# Minibinder variants against a bacterial thioredoxin peroxidase

A phenylalanine in a surface loop marked the site on the target, a bacterial thioredoxin peroxidase, with a short helix and several acidic residues nearby. All structures and effects on binding described here came from computation, not from experiment.

Target sequence: MSLLVGKKAPEFSLTAVVNGGEIVKDYSLAQFEGQKYVLLFFYPNDFSAVCPIEMHEFQANLAEFEKRNVQVIACSTDNDASHKAWLNLDKSEGGIKGITYPILADLNKTVSHNYHVLNGEWAYDEDGQLHAEGDRIALRGTFLIDRQGIVRYQSVNFFTVMRHVDDILREIDAWQYFEERGEVCPLNYVRS

Starting binder sequence: SLAAFLEEQEQRLRRILKGIKGMSREDQERALENFLDEMEEEFPVFMRKTRRRLRRMGLLPPQ

The two are predicted to dock like this:
Amino acid sequence: MSLLVGKKAPEFSLTAVVNGGEIVKDYSLAQFEGQKYVLLFFYPNDFSAVCPIEMHEFQANLAEFEKRNVQVIACSTDNDASHKAWLNLDKSEGGIKGITYPILADLNKTVSHNYHVLNGEWAYDEDGQLHAEGDRIALRGTFLIDRQGIVRYQSVNFFTVMRHVDDILREIDAWQYFEERGEVCPLNYVRS
Amino acid sequence: SLAAFLEEQEQRLRRILKGIKGMSREDQERALENFLDEMEEEFPVFMRKTRRRLRRMGLLPPQ
Repeated sequence: MSLLVGKKAPEFSLTAVVNGGEIVKDYSLAQFEGQKYVLLFFYPNDFSAVCPIEMHEFQANLAEFEKRNVQVIACSTDNDASHKAWLNLDKSEGGIKGITYPILADLNKTVSHNYHVLNGEWAYDEDGQLHAEGDRIALRGTFLIDRQGIVRYQSVNFFTVMRHVDDILREIDAWQYFEERGEVCPLNYVRS
Repeated sequence: SLAAFLEEQEQRLRRILKGIKGMSREDQERALENFLDEMEEEFPVFMRKTRRRLRRMGLLPPQ
């Protein structure tokens, strides 16, 4: 099933690169239950031309996520050494030096699969050999997970369509409005 | 296109070579192997797409 909204978010426990370079094994979603909202976003590749633009935009708005009690977490199917190398490269050279939020290493692609953002499909030919139809990397999926571990917002953009952080903050505000008041958030609501 | 695909991968490798400077030998190898493994997966996908395009153009026999 591709729809996760209203359901318990798929669990994960992955190696992460945190605080701009520190390796943490078994970085889990469960640690935030009862504590913080999670904004989990997927991106296709380390070292690509486009992905660092989004990574830096999330970092530039990190204070806005903190005000809303939201932990930002990134994920791709690259390994942790790749993440670390990308964090070692300056923004002017296409790197993500300066990013401090956790970046998950979904090397075996199972978390990307469980969140329904893994592009393409596995297929078997007539000889029983496995191949990929389409690149098996993550689409630009975004998931808001509440403090009970329930998905309250999801979006999936194709590789060529970047995300707007202001739109994501608006989705968070709309959900938190309902959570606090029991009423649907008015259209064009602006958080003070 | 083939030229665009190859240029993109070359730029990724150039960035990786810069990004691994100063890392342990083990971490450098793991970062480079990550890229090489991705290339090994992506190139056949590109080739299958290219074959389908050529078939649609009538330049290769139907599957």

The binder's first helix lay against target Phe47, its second ran past target Asp78 and Ala81, and its third reached the loop around target Gly134. Each variant was built on, and compared with, the best design so far.

## The first helix and adjoining loop

I20Y+M23W+E41W ranked far worse than the starting design. Binder Met23 had rested on target Ala85, which Ile20 only grazed, and binder Glu41 had formed a salt bridge with target Lys109. No reliable pose emerged, so crowding by the aromatic rings and loss of the charge pair were only possible explanations.

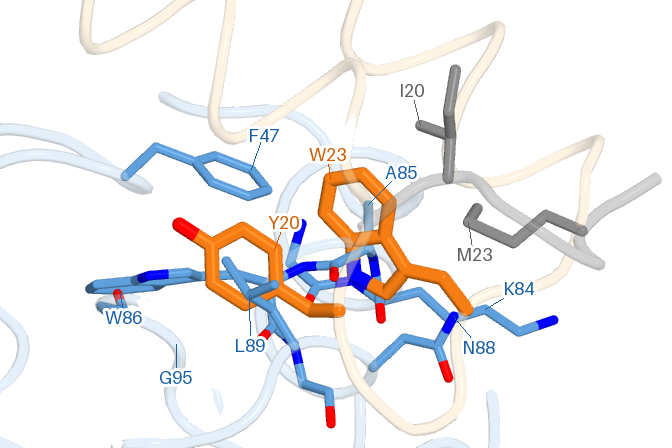
M23W and I20Y overlaid on the earlier pose near target Lys84, Ala85 and Asn88, with old side chains gray, new ones orange and target residues blue. The close-ups each come from a single predicted structure, whose polar contacts are dashed; a bond that most other predictions lack is treated as absent in the text.

R15E+I16V+K21R was predicted to bind far more weakly. Binder Arg15 and Ile16 had both leaned on target Phe47, while the backbone of binder Lys21 hydrogen-bonded to target Asn88. The variant could not be placed with confidence; shorter side chains may have covered the phenylalanine less well.

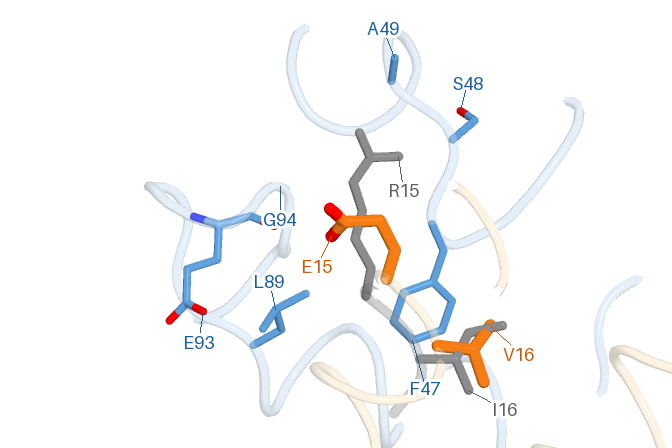
R15E and I16V overlaid on the earlier pose beside target Phe47, Leu89 and Glu93.

I16V+F35Y+F46A was expected to be a much weaker binder, and its position was uncertain. Of the mutated residues, only Ile16 had made steady contact, with target Phe47. Trimming it may have loosened that packing, although the other mutations could have affected the binder's fold.

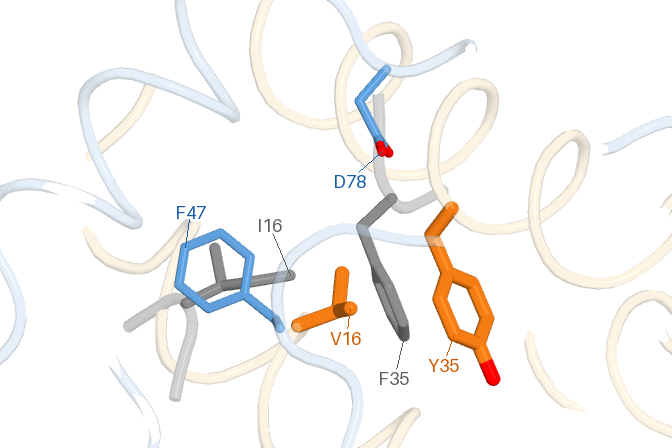
I16V and F35Y on the earlier pose, with target Phe47 and Asp78.

## Around the target's short helix

K21Y+N34K+V45H ranked far worse and gave no dependable model of the complex. Binder Asn34 had fitted against target Asp78, Asn79 and Ser82, hydrogen-bonding to Asp78 and the Asn79 backbone. Lysine probably could not copy that compact amide's bonds, but its effect was not separated from the other two.

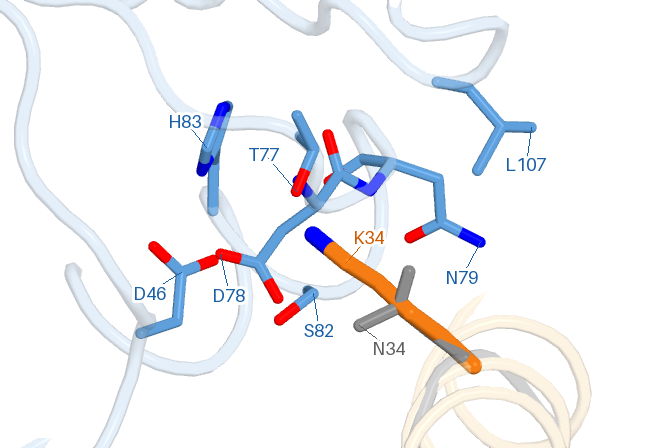
N34K on the earlier pose among target Asp78, Asn79 and Ser82.

N34S+R48Q+R52V was predicted to weaken binding greatly. Besides shortening binder Asn34, it replaced Arg48, which had touched target His131 and Ala132, and Arg52, which had paired with target Glu133. Without a trustworthy pose, no single loss could be blamed.

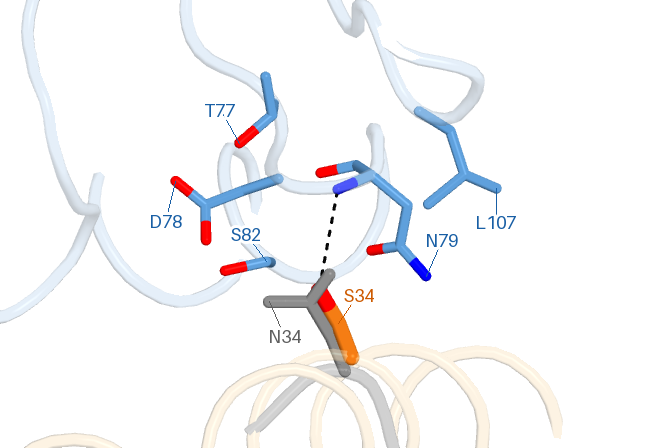
N34S with target Asp78, Asn79 and Ser82.

With I16L+G19S+E38D, the design ranked worse. Binder Leu16 still met target Phe47, and binder Asp38 kept a negative charge beside target Asp78. The new serine added contacts with target Phe47 and Ala85, yet binder Lys21 lost its backbone bond to target Asn88. Even a small side chain at position 19 may have displaced the adjoining loop.

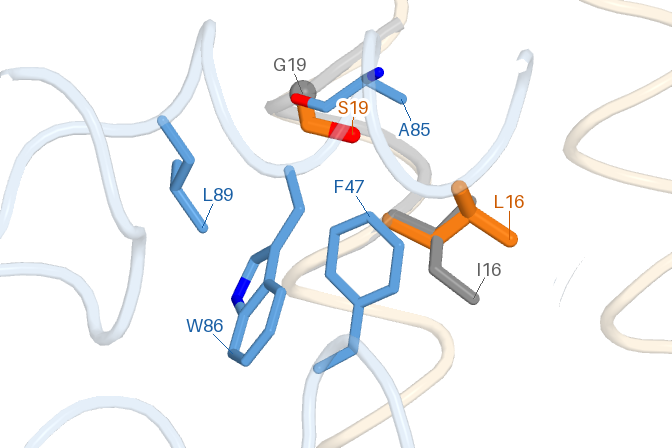
G19S and I16L beside target Phe47 and Ala85.

Much weaker binding was predicted for G19M+K21L+R52N, which had no well-defined placement. Binder Gly19 and Lys21 had both held target Asn88 through their backbones, a close approach that methionine might have obstructed. The arginine that had paired with target Glu133 was also gone.

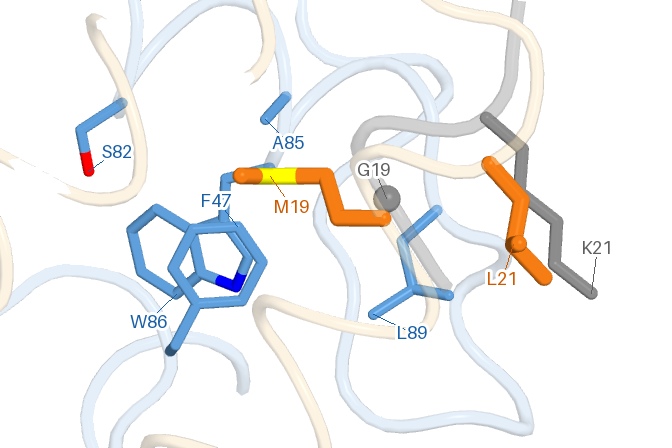
G19M and K21L on the earlier pose near target Phe47, Ala85 and Leu89.

E38K was predicted to bind more tightly and was carried forward. Binder Glu38 had placed its negative charge beside target Asp78. Lysine formed a salt bridge there instead, and hydrogen-bonded to target Asn45, Thr77 and the Pro44 backbone. The gain belonged to this one mutation, most likely because it turned repulsion into attraction within a cluster of hydrogen-bond acceptors.

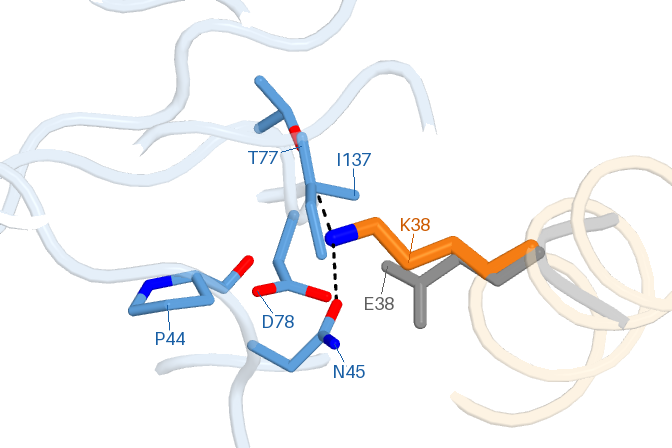
E38K among target Pro44, Asn45, Thr77 and Asp78.

## The flanks and the third helix

R15Y+M23F+R48N ranked far worse than the E38K design. Binder Tyr15 lay against target Phe47, Leu89 and Glu93 but lacked arginine's hydrogen bond to the Phe47 backbone. Binder Phe23 added contact with target Asn88, whereas binder Asn48 lost touch with target His131 and Ala132. The extra aromatic packing apparently did not repay those losses.

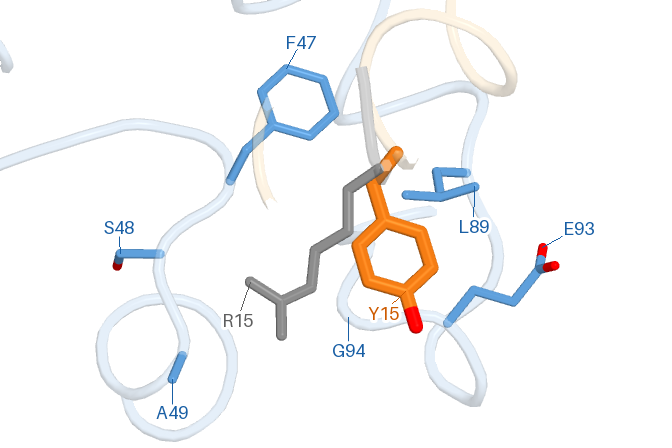
R15Y beside target Phe47, Leu89 and Glu93.

F46A alone left predicted binding about the same and was not retained. Neither side chain touched the target steadily, suggesting that the interface did not need this ring.

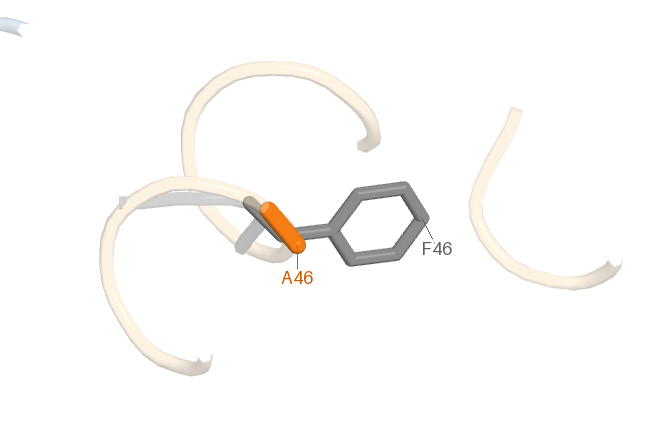
F46A in the binder, with no target residue near enough to be drawn.

V45H was expected to be a weaker binder. Valine had nestled against target Ala132 and Gly134; histidine gained a hydrogen bond to the Gly134 backbone but gave up Ala132. The larger, more polar ring seemed a poorer fit for this loop.

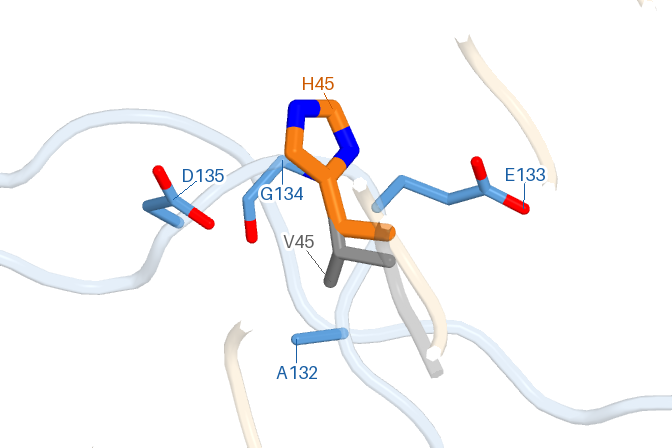
V45H beside target Ala132, Glu133 and Gly134.

R14Q+E40G+F46A ranked better and became the best design so far. None of these positions had steady target contacts before or after. Elsewhere, binder Arg12 gained a bond to the target Asp46 backbone, and binder Glu42 approached target Gly134 and the like-charged Asp135, while binder Val45 and Arg48 lost packing. These mixed shifts did not clearly explain the gain.

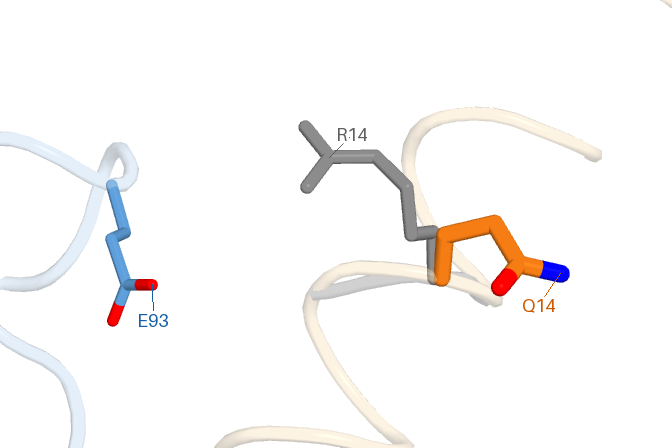
R14Q with target Glu93.

## Along the first and second helices

R12L+R15F+K38Y was predicted to weaken binding sharply. Binder Leu12 and Phe15 both touched target Phe47, but the arginines' hydrogen bonds to the backbone of target Asp46 and Phe47 disappeared. Binder Tyr38 merely brushed target Asn45, abandoning the lysine's salt bridge and hydrogen bonds. Hydrophobic contact appeared a poor substitute for these polar interactions.

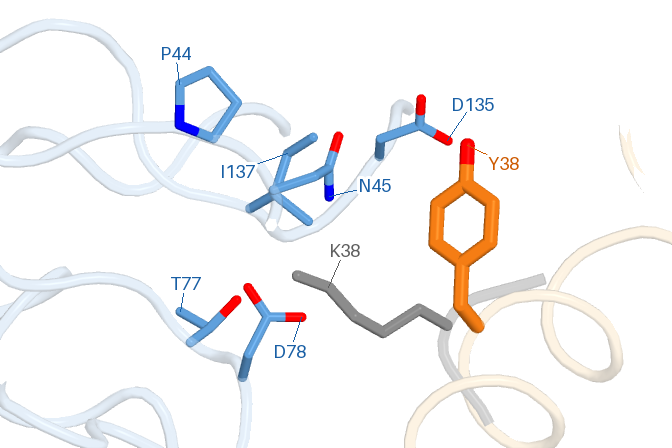
K38Y near target Pro44, Asn45, Thr77 and Asp78.

The R15L+I20L+E42F variant ranked worse. Binder Leu15 preserved packing with target Phe47 and Leu89, but its side chain could not donate a hydrogen bond. Binder Leu20 remained marginal, and Phe42 only skimmed target Asp135, where glutamate had packed and bonded to the backbone. Binder Lys21 also lost its bond to target Asn88, so several losses may have contributed.

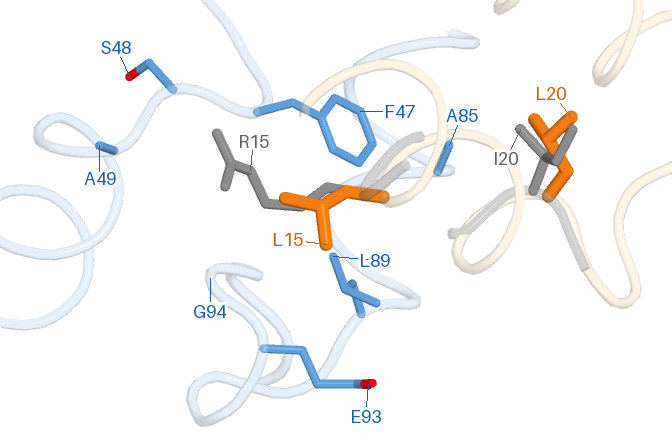
R15L and I20L near target Phe47, Ala85 and Leu89.

D27T+N34Y+E42Y was expected to be a far weaker binder. Binder Thr27 traded a salt bridge with target Lys84 for contact with target Ala81, and binder Tyr42 bonded to the target Gly134 backbone. Binder Tyr34 reached target Thr77 and Leu107 but lost asparagine's hydrogen bonds. Its ring may also have displaced binder Lys38, which lost its bonds to target Pro44 and Thr77.

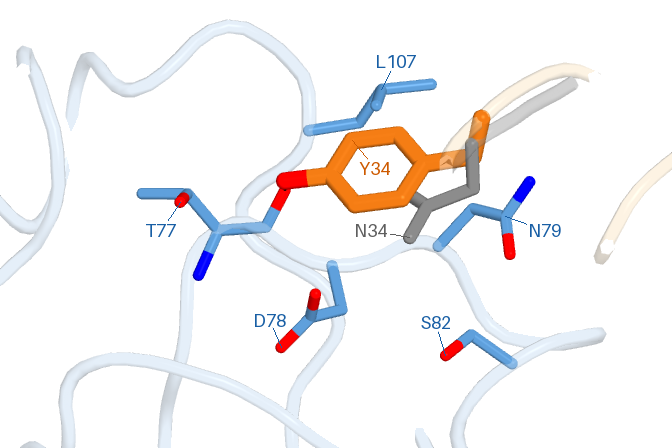
N34Y among target Thr77, Asp78, Asn79 and Leu107.

I16L+D27V+E42Q was predicted to strengthen binding, and all three mutations were kept. Binder Leu16 stayed on target Phe47. Binder Val27 gave up the salt bridge to target Lys84 and settled on target Ala81, while binder Met23 spread onto target Lys84 and Asn88. Binder Gln42 kept its packing with target Gly134 and Asp135 without carrying a negative charge. Reduced repulsion and added nonpolar contact were both plausible causes, though neither was isolated.

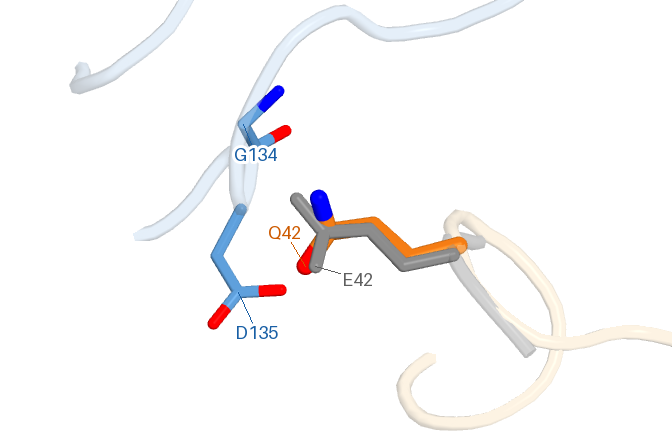
E42Q beside target Gly134 and Asp135.

G19N+A31Y+N34H ranked far worse, with no convincing bound arrangement. Binder Gly19, Ala31 and Asn34 had sat close to target Asn88, Ala81 and Asp78, respectively. Enlarging all three probably left too little room along the target helix.

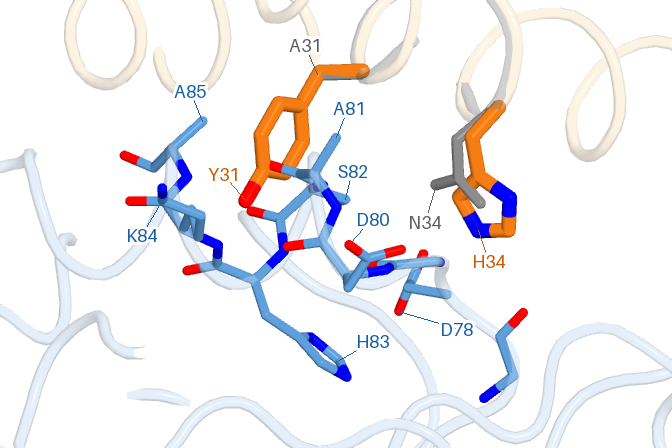
N34H and A31Y on the earlier pose near target Asp78, Asn79, Ala81 and Ser82.

## The whole interface

The best design overall carried R14Q+I16L+D27V+E38K+E40G+E42Q+F46A. It ranked far better than the start, and its interface was predicted with confidence.

Final binder sequence: SLAAFLEEQEQRLQRLLKGIKGMSREVQERALENFLDKMGEQFPVAMRKTRRRLRRMGLLPPQ

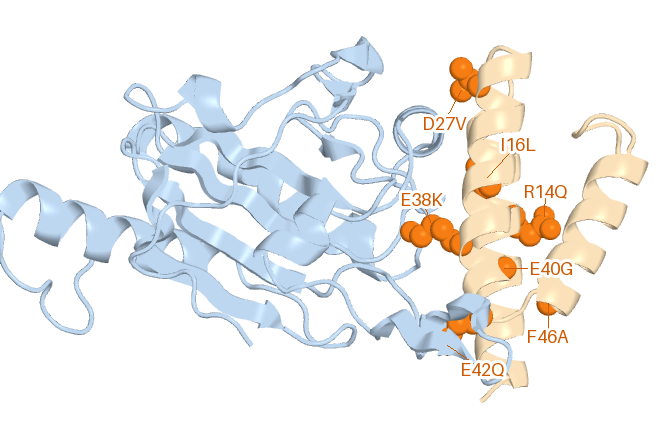
The final complex, with the target pale blue, the binder pale orange and side chains that differ from the start as orange spheres.

The predictions favored a binder that both covered target Phe47 and hydrogen-bonded to its loop, using arginines at positions 12 and 15 and leucine or isoleucine at 16. Around target Asp78, they favored a compact amide at binder position 34 and, on the clearest evidence, lysine at 38. Binder Lys18, Arg30 and Glu41 supplied opposite charges for target Glu93, Asp80 and Lys109, while neutral Gln42 on the binder sat beside target Asp135. Along the target helix, the preferred binder had small residues at 19 and 31 and nonpolar Met23 and Val27.

The predictions disfavored an acid facing target Asp78 and histidine at binder position 45. Every variant that replaced binder Arg15, Gly19 or Asn34 also ranked lower, although always alongside other mutations. Overall, they favored matched charges, preserved hydrogen bonds and a close backbone approach over added aromatic bulk.